# Mutating a nanobody against ribosome hibernation promoting factor

A phenylalanine on a β-strand marks this site on the bacterial ribosome hibernation promoting factor. It offers a binder both an aromatic ring to lean against and a backbone to pair with.

Target sequence: MKLRIQSINFDATEKLEQHISKKASKLEKFFDEIMNVEVYLKVVKPETAANKQAEIKVSIPNVEFFASKTCDTFEEAADLSLEAIDKQIRKHKEKQAKK

Starting nanobody (VHH): QVQLQESGGGLVQPGGSLRLSCAASGSTLIFDEMGWYRQAPGKQRELVAAITIDGRTEYADSVKGRFTISRDNAKNTVYLQMNSLKPEDTAVYYCTAVLLAEGAKYWGQGTQVTVSS

Co-folded model of the target and the binder:
């Protein structure tokens, strides 16, 4: 699995990057087909509350799953985005298994 | 299972034209967006063109005025008309199709386009 974390116009802390890396690795343990995880972090509407966006794209062969959440913290936004992708991958595999 | 199959690639001289097609199978839903990406050797994959279900289009600056994307929803097929081809357009071209309800973007296996004298 390749993991790429990109912070847009701010410097992500080592703690934030480690948090995301740990959660992405956990997702890979359940879905060993994961090839790439791309995480894009940015502050949206800088003068507002709950403005930490995490957009995540997860690639398996021939399919890329994507989710984006905006929360009070980047950790929460990333967690929720990965949770959404987990559900999307599970649903995708369920459809394949029913054939 | 959604599968995308590209066709229409090949070798063409500079200034020539090609028309790519991509047929989608394995879905009864009309895709929210279909598009084309390309990847040249040693470069990152880049968007070439995209078209939404309602016909809105987007193009990379490098292809505006030369390439035209279209789609046929009844056939689940997207097309890329490539005119005035340049050596810089040489790449593997990949078809994509998006289902927003699934949070998923599907990718084809790619078709080679080579523009050379």

All structures and binding outcomes here come from computation, not from experiment. Numbering is sequential along each chain and follows no antibody scheme.

The starting nanobody lays its CDR3 loop along the target strand. Its G103, K105 and framework W107 form backbone hydrogen bonds with target F66, E64 and N62, respectively. This design is the first running best, and all mutations are in the binder.

## E102H, G103F, A104N, K105Y

What happens when the middle of CDR3 is rewritten? The variant ranks far lower than the start. The original residues supply a salt bridge to target K95, contact with target F65 and backbone pairing with the strand. The variant cannot be placed reliably, so the responsible mutation is unknown.

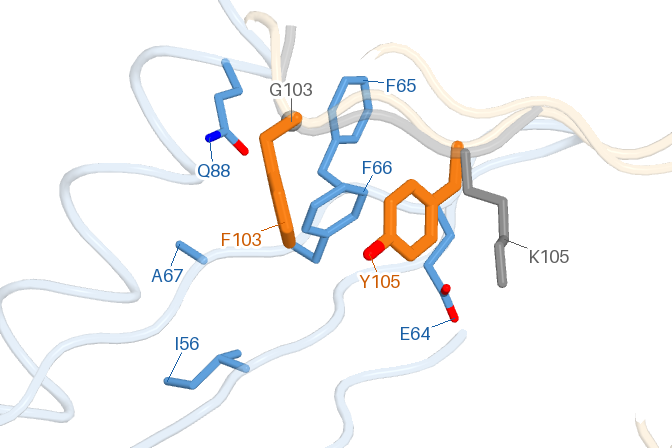
G103F and K105Y are overlaid on the earlier pose near target E64 and F66, with old side chains gray, new ones orange and target residues blue. These views use one predicted model apiece and draw its polar contacts as dashes; the description keeps to bonds found in a majority of the models.

## E102Q, G103S, Y106F

How do milder CDR3 substitutions fare? They are predicted to be strongly deleterious, and the binding mode becomes uncertain. Glutamine removes the charge that pairs with target K95, serine adds a side chain where glycine bonds to target F66, and phenylalanine drops the hydroxyl from the ring against target V63. Any of these could matter.

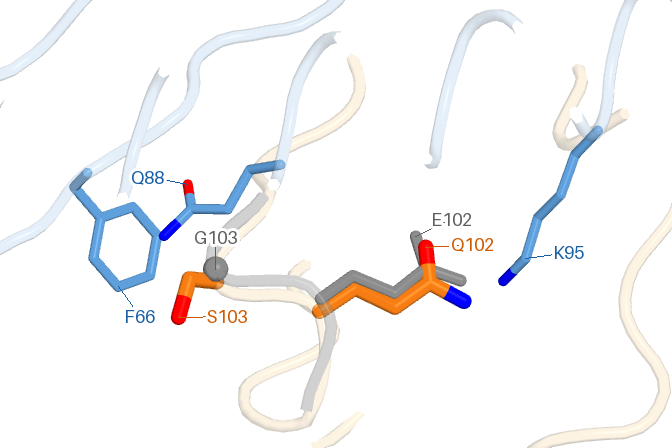
G103S and E102Q appear with target F66, Q88 and K95.

## V98I, L100F, G103Y, A104F

What does extra bulk along CDR3 do? The design falls far below the start, with no dependable pose. Binder V98 and L100 originally rest on target F66, and binder A104 on target F65. Enlarging them together with the glycine may crowd the paired backbones.

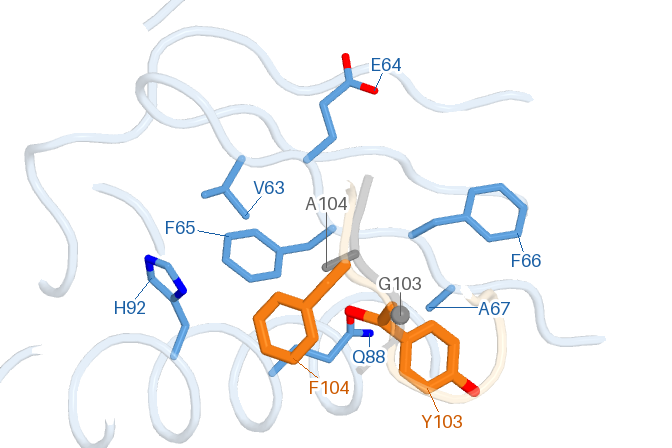
A104F and G103Y are shown with target V63, F65, F66 and H92.

## R56S, L100F, A104I

What if positions 100 and 104 grow while CDR2 loses an arginine? The combination is predicted to be beneficial and becomes the running best.

Where alanine meets only target F65, binder I104 reaches target V63, F65 and H92, plausibly filling space between strand and helix. Binder F100 keeps the contact with target F66, now ring against ring. Position 56 has no lasting target contact before or after. The salt bridge from binder E102 to target K95 is lost, so better nonpolar packing may outweigh it, although no mutation is tested alone.

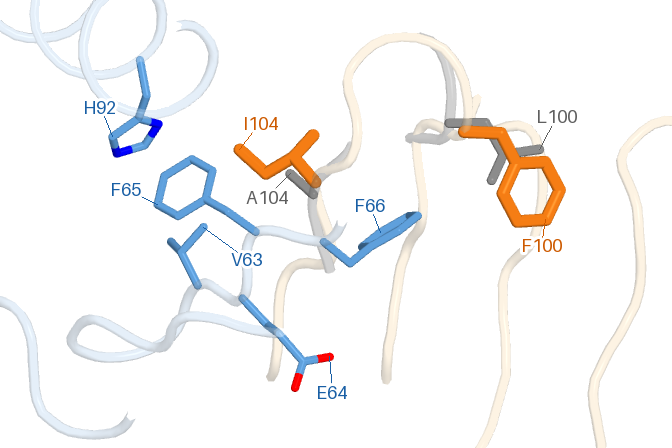
A104I and L100F are drawn with target V63, F65, F66 and H92.

## L99F, E102P, G103Y, Y106E

How does CDR3 respond to new rings, a proline and a relocated acid? This variant ranks lower than the running best. It adopts a different pose, in which Y103 gives up the backbone bond to target F66, lies against target M1 and L3, and hydrogen-bonds to target E28. Binder E106 loses the tyrosine's contact with target V63, and neither F99 nor P102 engages the target consistently.

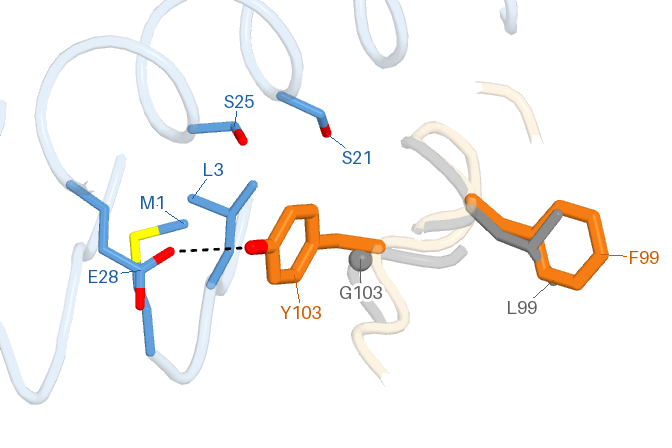
G103Y and L99F appear near target M1, L3 and E28, with the old binder overlaid on the new pose.

## V98T, F100E, A101S, I104V

What comes of a more polar loop with a shorter residue at 104? The predicted effect is strongly deleterious, and no clear pose emerges. Glutamate puts a charge where a ring meets target F66, and valine trims the side chain spanning target V63, F65 and H92. Both are plausible costs, inseparable here from the mutations at 98, also against target F66, and at 101, which has no stable contact.

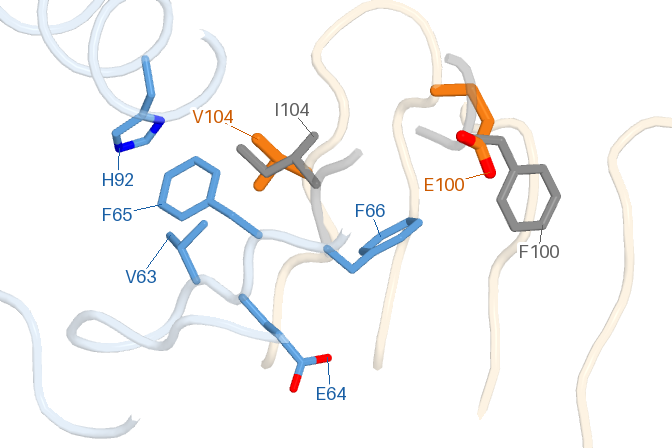
I104V and F100E are overlaid on the earlier pose beside target F65, F66 and H92.

## G103L, I104Y, Y106A

What if bulk moves from position 106 to 103 and 104? The variant ranks far lower, with its placement unresolved. Alanine removes the ring that covers target V63, while leucine and tyrosine may not fit where glycine and isoleucine meet the strand.

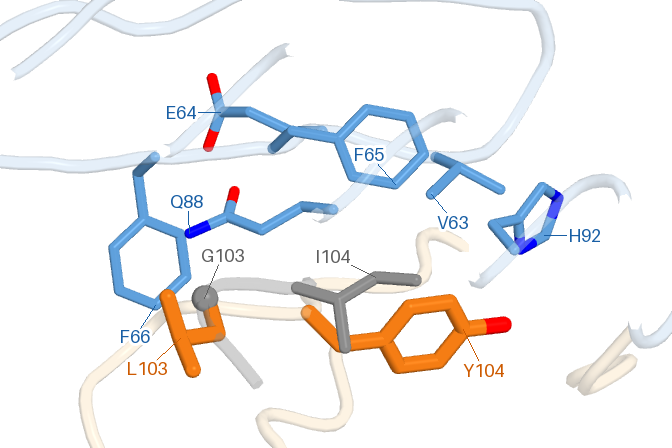
G103L and I104Y are set on the earlier pose near target F65, F66 and H92.

## V98T, I104F, K105W

How do aromatics at 104 and 105 fare alongside threonine at 98? Together they are predicted to be strongly deleterious. In the running best, V98 and K105 touch target F66, and the backbone of K105 pairs with target E64. Adjacent large rings might disturb this arrangement, but the variant gives no trustworthy structure to check.

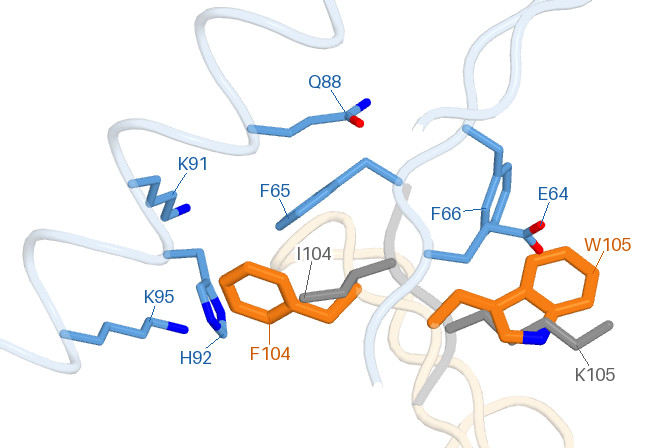
K105W and I104F are overlaid on the earlier pose by target E64, F65, F66 and H92.

## F100L, E102K, G103S, Y106N

What follows from removing rings, reversing a charge and replacing the glycine? The design drops far down the ranking, without a settled pose. Losing aromatic contact with target F66 and V63 could contribute, as could serine at the backbone-paired position 103. Binder E102 only grazes target Q88 beforehand.

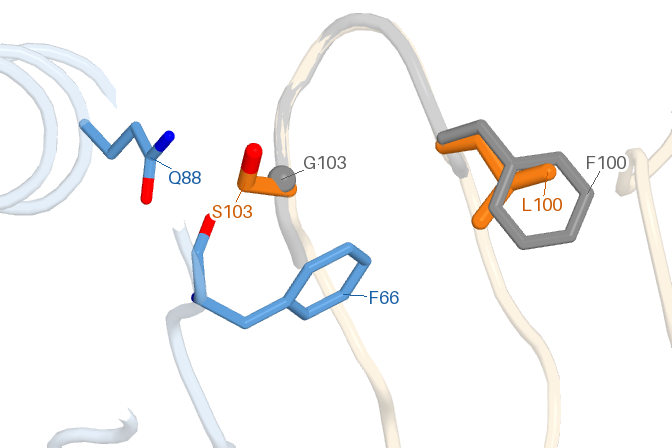
F100L and G103S are placed on the earlier pose with target F66 and Q88.

## F100W, E102Q, G103F

And with large rings at 100 and 103, plus an uncharged 102? This set ranks far lower and yields no reliable complex. Binder F100 and G103 both engage target F66, so their larger replacements may compete for room around it.

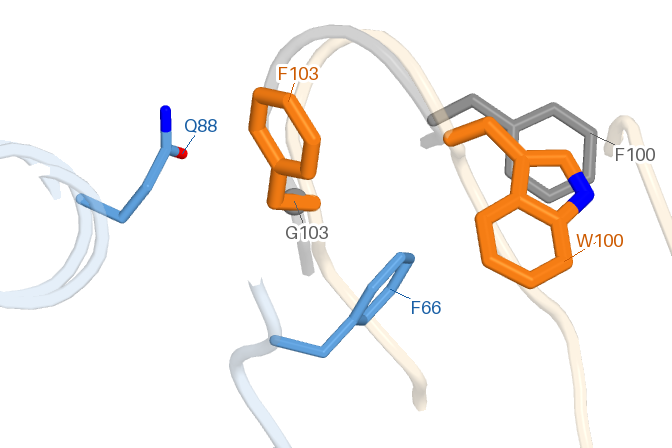
G103F and F100W are shown with target F66 and Q88.

## I104V, K105R, Y106L

What do smaller hydrophobic residues flanking an arginine do? They are predicted, as a set, to be strongly deleterious. Binder V104 keeps target F65 but loses target V63 and H92. Binder R105 retains the backbone bond to target E64 and adds a salt bridge with it, while binder L106 still touches target V63. The added charge pair apparently cannot offset the reduced packing.

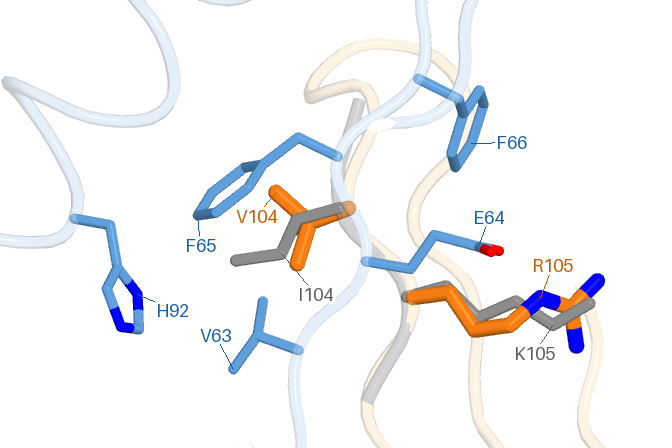
I104V and K105R appear with target V63, E64, F65 and H92.

## I53S, D54G, F100E, I104V

How do smaller CDR2 residues combine with glutamate at 100 and valine at 104? The result ranks far below the running best, and its pose is uncertain. Binder I53 and D54 have no stable target contact, so suspicion falls on the charge beside target F66 and the shorter reach at 104.

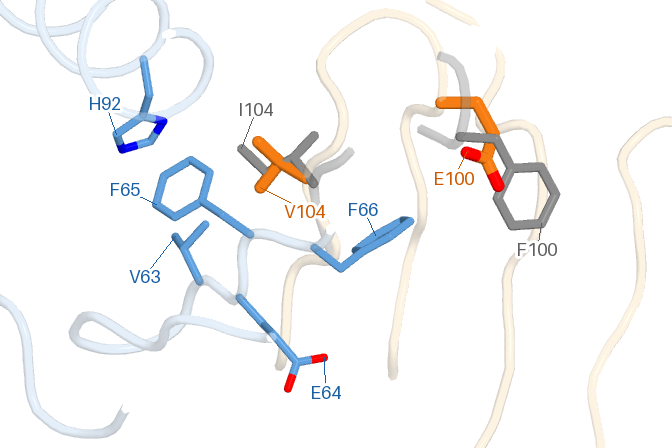
I104V and F100E are laid over the earlier pose near target V63, F65, F66 and H92.

## I53S, D54G, V98T, L99F

How do the same CDR2 mutations combine with threonine at 98 and phenylalanine at 99? This variant ranks higher and is carried forward as the running best.

The contacts do not explain the gain. Binder T98 rests on target F66 as valine does, position 99 still only brushes that residue, and 53 and 54 still lack a steady partner. The result does suggest that I53S, D54G and V98T are not the main cause of the earlier losses that include them.

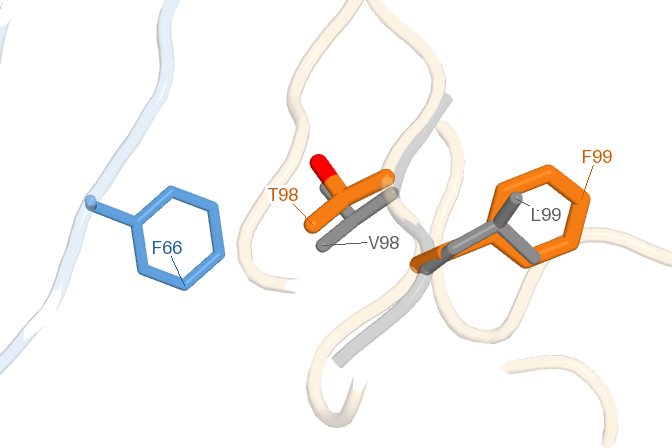
V98T and L99F are drawn beside target F66.

## S56R, F99L, F100L, I104A

What happens when these positions return to their starting residues? The reversal is predicted to be strongly deleterious. Binder A104 holds only target F65, giving up target V63 and H92. Binder L100 still meets target F66, L99 loses its faint contact, and R56 makes no lasting one. The salt bridge from binder E102 to target K95 returns without rescuing the design, again suggesting that packing matters more.

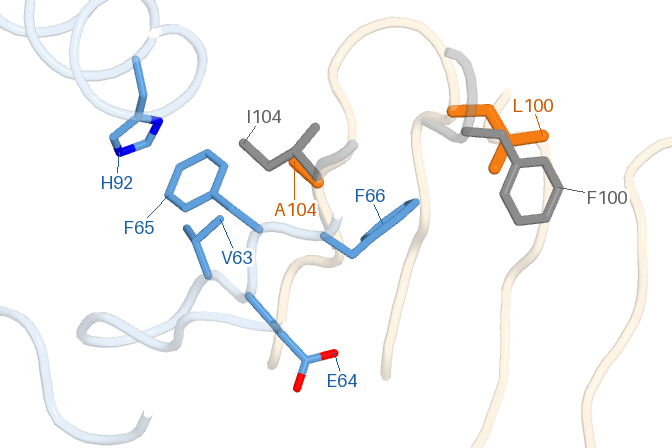
I104A and F100L appear with target V63, F65, F66 and H92.

## F100M, G103W, I104Y

What if position 100 turns flexible while 103 and 104 turn aromatic? The variant ranks far lower and cannot be positioned with confidence. Methionine removes the ring against target F66. Tryptophan and tyrosine may be too large for the places that glycine and isoleucine occupy along the strand.

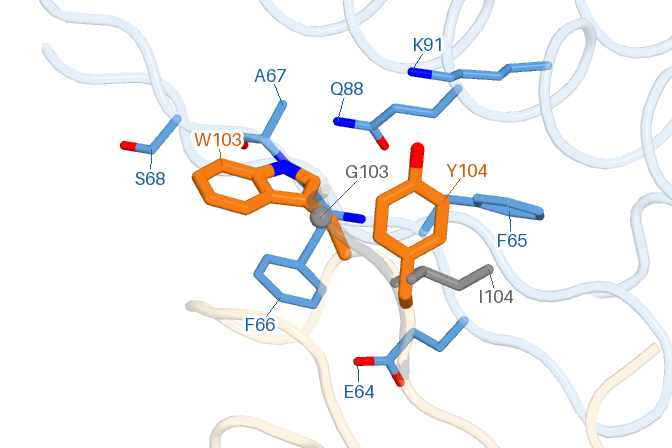
G103W and I104Y are overlaid on the earlier pose near target F65, F66, Q88 and K91.

## G103P, I104L, K105R

How does proline at 103 fare beside conservative swaps? The prediction is strongly deleterious, with no well-defined pose. Proline restricts the backbone and lacks an amide hydrogen, which could disrupt pairing with target F66. Leucine also reshapes the side chain facing target V63, F65 and H92. Arginine at 105 preserves the backbone bond to target E64 in an earlier variant, but its effect here is unknown.

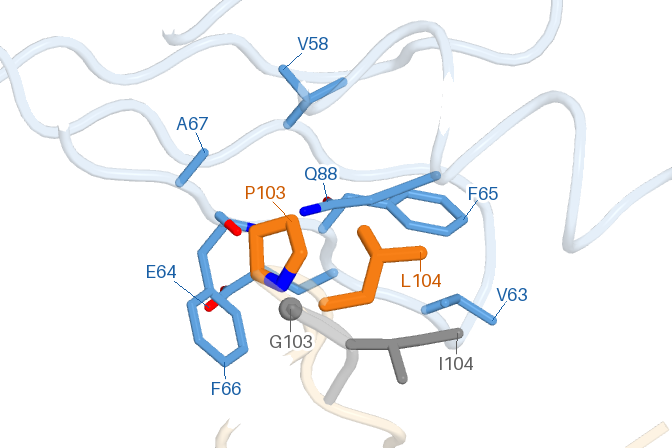
I104L and G103P are set on the earlier pose beside target V63, F65 and F66.

## The overall best design

The best design is the one made by adding I53S, D54G, V98T and L99F to R56S, L100F and A104I. It ranks far higher than the start, and its interface is predicted with confidence.

Final sequence: QVQLQESGGGLVQPGGSLRLSCAASGSTLIFDEMGWYRQAPGKQRELVAAITSGGSTEYADSVKGRFTISRDNAKNTVYLQMNSLKPEDTAVYYCTATFFAEGIKYWGQGTQVTVSS

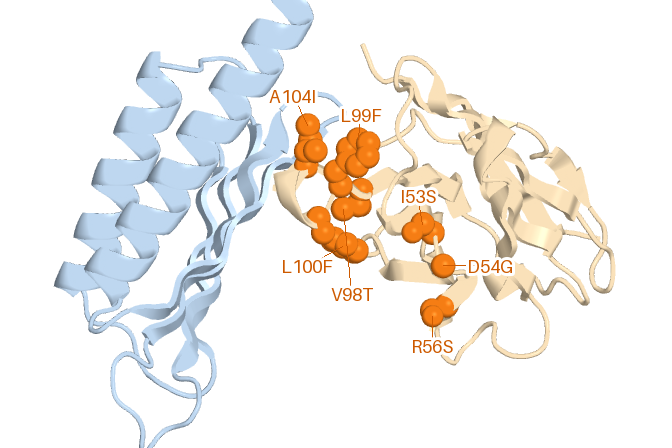
The final complex shows the target in pale blue and the binder in pale orange, with side chains that differ from the start as orange spheres.

## What this target wants from a binder

The predictions favor backbone pairing along the target strand, with binder G103, K105 and W107 bonded to target F66, E64 and N62. Glycine is the safest choice at 103: every variant that replaces it ranks lower, though always with other mutations present.

Around that backbone, they favor closely fitted, mostly nonpolar side chains. Isoleucine at binder 104 spans target V63, F65 and H92, whereas alanine and valine reach less far, and variants with leucine or an aromatic there lack a reliable pose. Target F66 is well served by phenylalanine at binder 100 and a small branched residue such as threonine at 98, and target V63 by tyrosine at binder 106.

The predictions argue against a charge at 100, bulky rings across 103 to 105, and giving up packing for a salt bridge to target E64 or K95. Because the mutations come in groups, each of these preferences remains an inference.